User: The target is flagellar protein FlgN from Priestia: MNVQEIQTILEKQVTLHKSLSVIVKEKTNFIIKQDVKALTASLQKEQSHIAAISALETKRIEAMEKSGHAARSIEEIAGSFSEYSILIPFQKQLIDIIQDIKYANDLNNQLLTQSLQLIHTELDLLVPSKRENSFNYTKTNNRSFQSNSIFNSKA

The starting minibinder is: MSKKFKKKIKNRELTAILFRILIERNAVNNAQLDQIIDGDDDKEKKKRLKKELKRLDKLWEIYEKMLEE

In silico complex, binder last:
Amino acid sequence: MNVQEIQTILEKQVTLHKSLSVIVKEKTNFIIKQDVKALTASLQKEQSHIAAISALETKRIEAMEKSGHAARSIEEIAGSFSEYSILIPFQKQLIDIIQDIKYANDLNNQLLTQSLQLIHTELDLLVPSKRENSFNYTKTNNRSFQSNSIFNSKA
Amino acid sequence: MSKKFKKKIKNRELTAILFRILIERNAVNNAQLDQIIDGDDDKEKKKRLKKELKRLDKLWEIYEKMLEE
Repeated sequence: MNVQEIQTILEKQVTLHKSLSVIVKEKTNFIIKQDVKALTASLQKEQSHIAAISALETKRIEAMEKSGHAARSIEEIAGSFSEYSILIPFQKQLIDIIQDIKYANDLNNQLLTQSLQLIHTELDLLVPSKRENSFNYTKTNNRSFQSNSIFNSKA
Repeated sequence: MSKKFKKKIKNRELTAILFRILIERNAVNNAQLDQIIDGDDDKEKKKRLKKELKRLDKLWEIYEKMLEE
């Protein structure tokens, strides 16, 4: 029965998301310190975690399809087939960790945005004769990120 | 302007680009994590995520080119 296979995948997902949560929370200090090397290393670790998380999600979807439950949520299946109820606590744990990571990412983005505005102000003071031209790229991007990013609007 | 001054400007510009990359990476990461919560979602969400990944690739190219200079 594929329930045990799906449970193993969810357990690995929980482990990876817990590890990612640590990386995301460590970034706050690196942002404050403007530690470029630590932040670059964090980017690489995050990319590796997201790739592994995505690969596991693909395997979970495949395992659900093999069980005849393609395109159905764990909650839907557990409502019809009681043996799948064992998966509910793992999914709830995973959702909670993901929400925690997203909250930490959003807080880090607020700090990054504020820090970026300060960096732009510093650059303007250092090169005042080129203020108009030197700001077009960076000033527009800061505003465009706030205005045009689909990820800053509510889901 | 002096050599030291130009280096200070370049270093601050590099930090600014890295911070923009971090902002975009965080947004992309949140969207990818949402796909796990929401399951296999509609084409519009996938198109938006693909767009953001392309923007991130462009920012990373700019950052790497500035490091080489």

Advisor: All structures and binding effects here are computed predictions, not experimental measurements.

User: The first step makes the binder substitutions L18→P and L49→P. L18 rests on target V36, while L49 has no lasting target contact. If these are the only differences, does binding remain the same?

Advisor: Yes, it is predicted to stay about the same, so the starting design remains the parent sequence. P18 still meets target V36, and P49 stays off the interface. Proline usually strains helices, but the binder shifts and gains hydrogen bonds to target H120 and Q47, which may compensate.

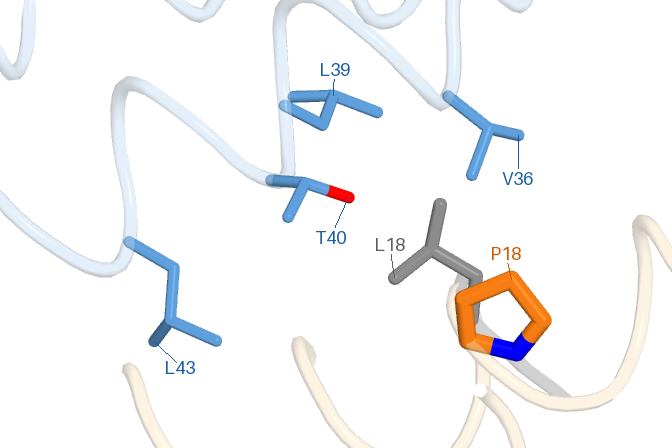
Binder L18→P near target V36, L39, T40 and L43, with the old side chain gray, the new one orange and target residues blue. Dashes in these pictures mark polar contacts in a single prediction; some don't hold up in repeat predictions, and the text doesn't count them.

User: Binder L22 lies against target L39, L43 and L112, and binder A27 grazes target N109. Is the L22→S, A27→F variant a stronger or weaker candidate?

Advisor: Stronger, the predictions suggest, and it becomes the parent sequence. S22 keeps target L43 and L112 and hydrogen-bonds to target K27, while binder L18 now reaches target L39 and L43. F27 still only grazes the target. Repacking may help, but neither substitution can be credited alone.

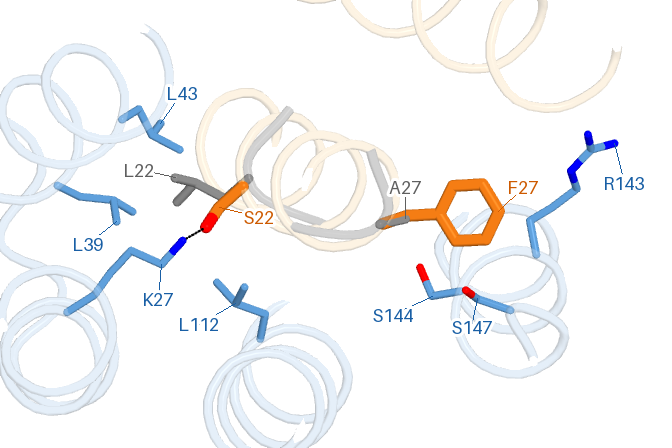
Binder L22→S and A27→F, with target residues including K27, L39, L43 and L112.

User: Binder I9 touches target L123, L126 and V127, and binder R20 has no steady partner. What do I9→V and R20→Q do to target engagement?

Advisor: Probably little: predicted engagement holds, and neither is kept. V9 retains only target V127, and Q20 brushes target L116. Binder F5 also reaches V127, perhaps making up for the smaller valine.

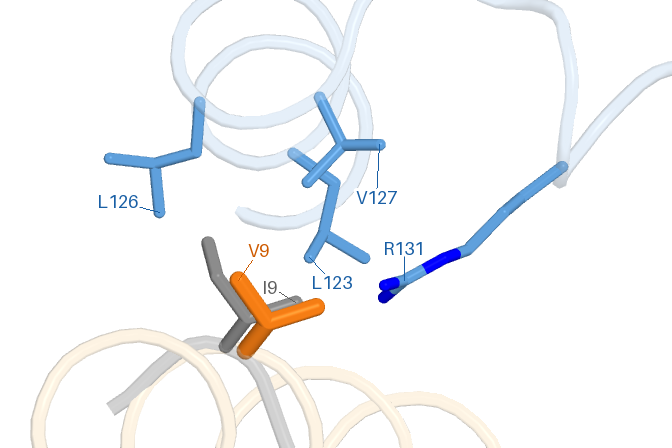
Binder I9→V beside target L123, L126 and V127.

User: Binder L33 sits against target I50, I98 and I101, while binder E52 is off the interface. Do L33→E and E52→D improve, impair or maintain binding?

Advisor: They likely maintain predicted binding, so the parent sequence stands. E33 keeps target I98 and hydrogen-bonds to target H17, which may offset the lost hydrophobic contact. D52 finds no partner.

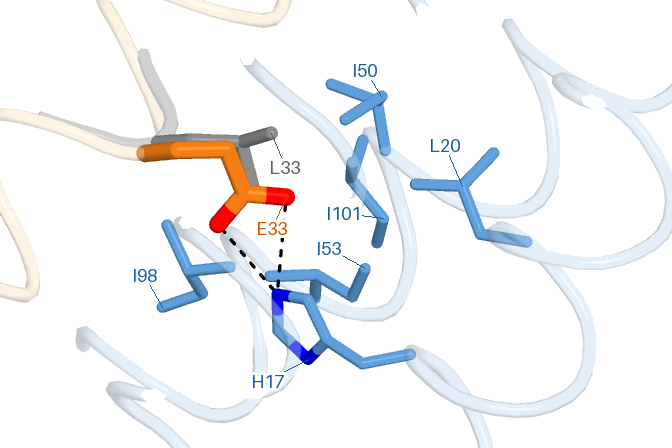
Binder L33→E among target H17, I50, I98 and I101.

User: Binder I23 contacts target N109 and L112. Relative to the parent sequence, does I23→E, with E52→A away from the interface, make a tighter or looser binder?

Advisor: Neither; computed affinity is about equal, and the pair is dropped. E23 stays on target L112 and hydrogen-bonds to target T113, including its backbone. This spot seems to accept a polar group that has a partner.

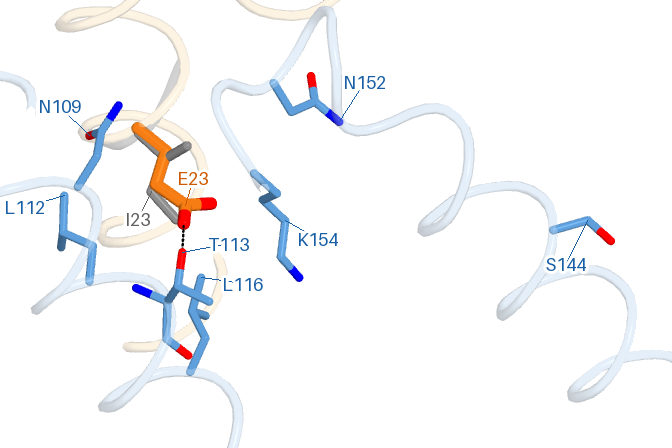
Binder I23→E near target N109, L112 and T113.

User: I23→W replaces that same isoleucine, and I36→F replaces one touching target I53, E57 and I98. Is this variant a weaker or stronger partner?

Advisor: Apparently neither, as modelled, so the parent sequence stays. W23 keeps target N109 and L112 and hydrogen-bonds to N109 and T113. F36 trades target I53 for L94. Losses elsewhere, including binder N29's hydrogen bond to target E46, may cancel any gain.

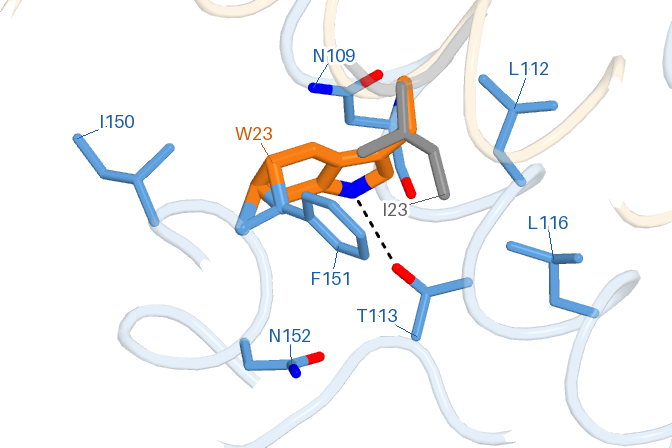
Binder I23→W with target N109, L112, T113 and L116.

User: Binder N30 touches target K102 and hydrogen-bonds to target N105 and D106. With only N30→D and I23→W, does binding remain the same?

Advisor: Yes, it is expected to, roughly, and neither carries forward. W23 repeats its contacts. D30 keeps target K102 and N105 but loses D106. Aspartate plausibly suits the nearby lysine better than the nearby acid.

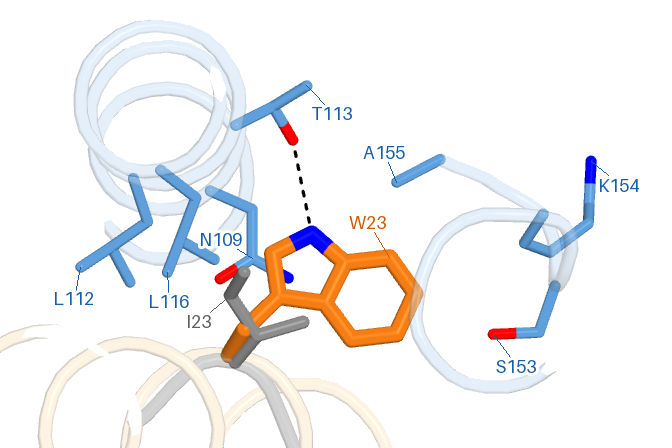
Binder I23→W beside target N109, L112 and T113.

User: Binder I23 meets target N109 and L112, while binder F27 only skims N109. Is the I23→L, F27→W variant a stronger or weaker candidate?

Advisor: Neither; it seems equivalent in the predictions and is set aside. L23 preserves both contacts, as suits a similar hydrophobic side chain, and W27 finds no stable target contact for its larger ring.

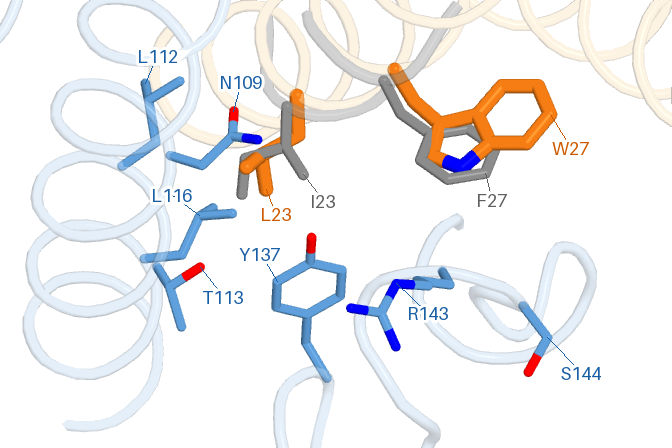
Binder I23→L and F27→W, with target residues including N109, L112 and L116.

User: Binder R12 forms a salt bridge with target E122, hydrogen-bonds to Q34 and touches I119 and L123. Binder R25 lies along target L43, E46 and Q47. Predict the consequence of R12→Y and R25→G.

Advisor: Probably no change in modelled engagement, so both arginines stay. Y12 loses the polar bonds but covers target I119, E122, L123 and L126, while G25 loses contact altogether. Aromatic packing may make up some of the difference.

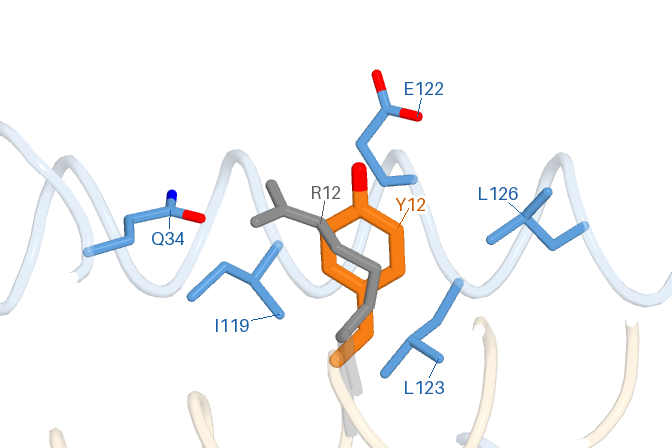
Binder R12→Y among target Q34, I119, E122, L123 and L126.

User: Binder S22 hydrogen-bonds to target K27 and touches L43 and L112. Binder N29 hydrogen-bonds to target E46 and touches I50. Do S22→L and N29→I improve, impair or maintain binding?

Advisor: They likely improve predicted binding, giving a new parent sequence. The binder shifts, the restored L22 covers target L39, L43 and L112, and I29 rests on target I50. Both hydrogen bonds go, suggesting that hydrophobic side chains suit these patches, though this step cannot separate the two effects.

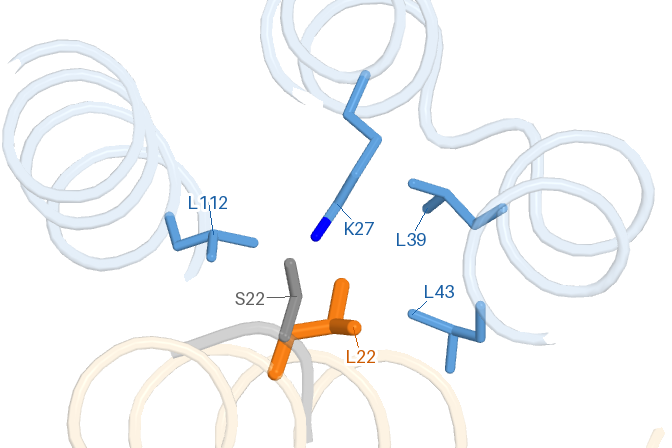
Binder S22→L near target K27, L39, L43 and L112.

User: Binder I9 now touches target L123 and L126, and binder D41, in a loop, skims target I61 and A71. Is the I9→F, D41→E variant tighter or looser?

Advisor: Far looser by prediction, and it is discarded. F9 touches target L123, L126 and V127, and E41 has no steady partner. Binder R25 loses its hydrogen bond to target L43's backbone. The bulky ring may disturb how the helix sits, but the contacts do not explain so large a drop.

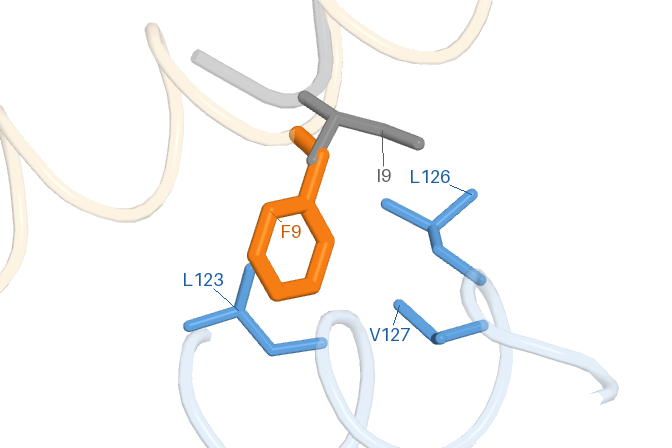
Binder I9→F beside target L123, L126 and V127.

User: Binder R25 bonds to that backbone and forms a salt bridge with target E46, though near the like-charged K27. Binder N30 hydrogen-bonds to target K102's backbone, N105 and D106. Is the R25→K, N30→D variant a weaker or stronger partner?

Advisor: Weaker, it appears from the predictions, so it is not kept. The binder shifts, K25 exchanges arginine's bonds for one to target Q47, and D30 hydrogen-bonds only to target N105. N30→D is tolerated in an earlier pairing, which casts suspicion on K25, although the parent sequence differs.

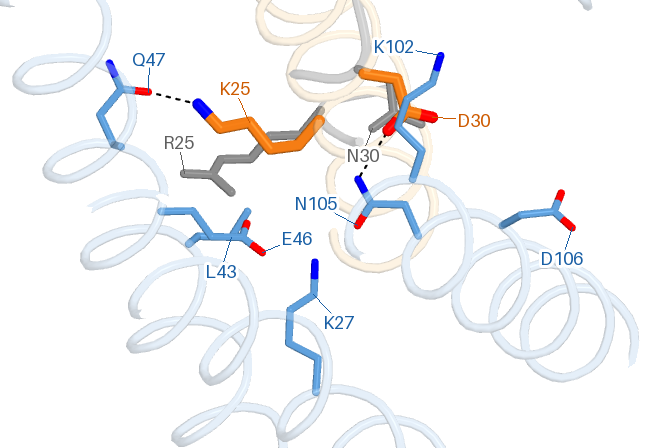
Binder R25→K and N30→D with target L43, E46, Q47, K102, N105 and D106.

User: Binder R12 still contacts target Q34, I119, E122 and L123, and binder R20 now leans on target L116. With only R12→K and R20→G, does binding remain the same?

Advisor: No, it is predicted to decrease, and the parent sequence stands. K12 keeps the salt bridge but loses target Q34 and I119, and G20 hardly reaches target L116. Glycine may also loosen the helix; either substitution could be responsible.

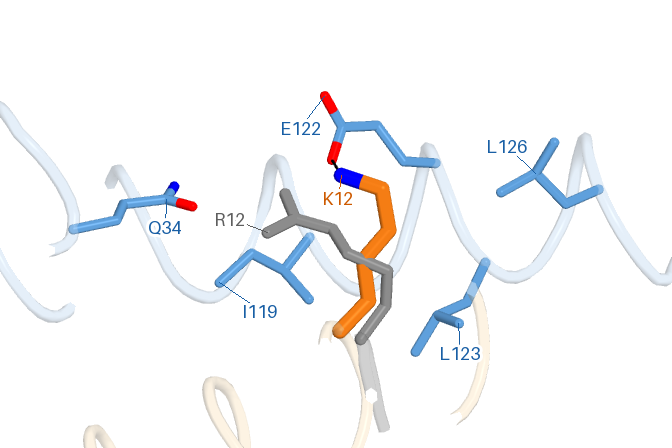
Binder R12→K near target Q34, I119, E122 and L123.

User: Binder F19 nestles among target Q34, L112, S115 and L116, while binder R25 holds target L43 and E46. Is the F19→L, R25→I variant a stronger or weaker candidate?

Advisor: Weaker, it seems, in computed binding, and it is dropped. L19 no longer reaches target Q34. I25 lies against target L43, E46, Q47 and I50 but cannot make arginine's polar bonds. Shorter reach, lost bonds or both may matter.

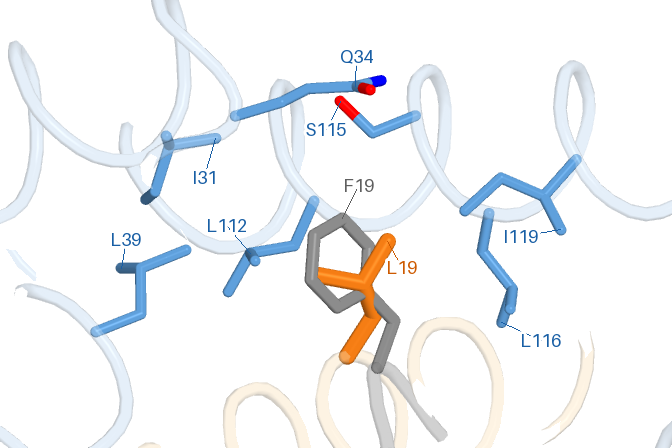
Binder F19→L among target Q34, L112, S115 and L116.

User: R25→N replaces that same arginine, and K46→F replaces a lysine in the binder's second helix that hydrogen-bonds to target T58. What follows for engagement?

Advisor: Probably weaker engagement, as modelled, so neither is kept. N25 touches target L43 and hydrogen-bonds to E46 without a salt bridge, while F46 makes no lasting contact. Losing polar anchors on both helices is a plausible cause.

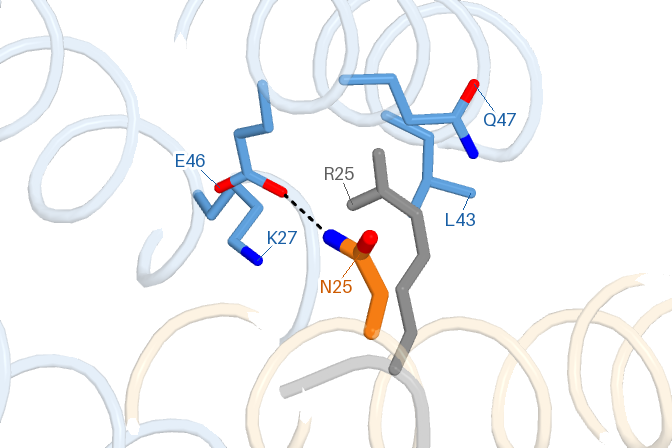
Binder R25→N near target K27, L43, E46 and Q47.

User: Binder L18 touches target V36, and binder R20 touches target L116. Do L18→I and R20→S improve, impair or maintain binding?

Advisor: They likely maintain predicted binding, leaving the parent sequence in place. I18 keeps target V36, while S20 only brushes target L116, suggesting that arginine's contact there is dispensable.

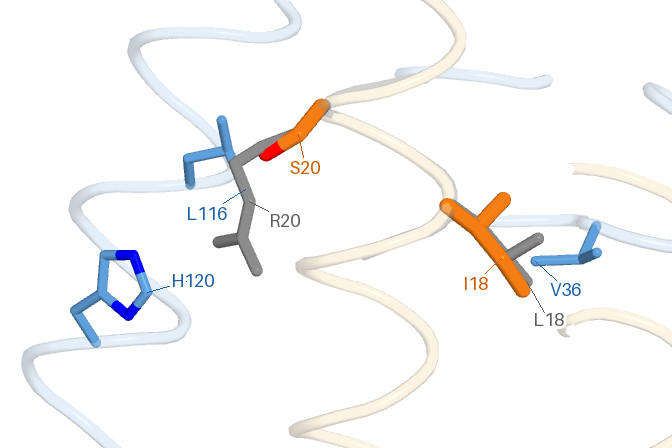
Binder R20→S and L18→I with target V36, L116 and H120.

User: Which design is best overall, and what does this target want?

Advisor: The best comes from the tenth step: MSKKFKKKIKNRELTAILFRILIERNFVINAQLDQIIDGDDDKEKKKRLKKELKRLDKLWEIYEKMLEE

It is predicted to bind far better than the start. With L22 restored, it differs only by A27→F and N29→I.

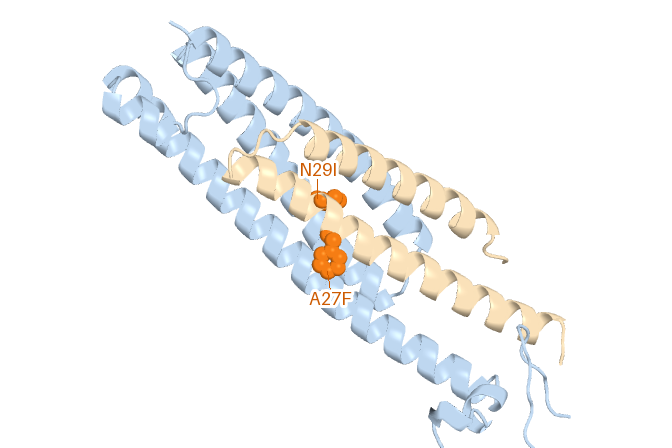
The final complex, with the target pale blue, the binder pale orange and side chains that differ from the start as orange spheres.

The predictions favor a long binder helix laying hydrophobic side chains along the target's helices: I9 on target L123 and L126, F19 and L22 around target L112, I29 on target I50, and L33, I36 and I37 around target I98. Binder W60, on the second helix, adds packing on target L39 and L43. Binder F27 belongs to the favored pair, though contacts do not explain its role.

Polar anchors accompany this packing: binder R12 with target E122, binder R25 with target E46, binder N26 with target N109, binder N30 with target N105, and binder D34 with target K102. Binder positions 18 and 23 accept varied side chains.

The predictions disfavor I9→F with D41→E most, and also R12→K with R20→G. Once L22 and I29 are both present, they favor keeping R25: every pair replacing it fares worse, although glycine is tolerated there earlier. Each warning rests on paired substitutions, so the blame for any single one remains an inference.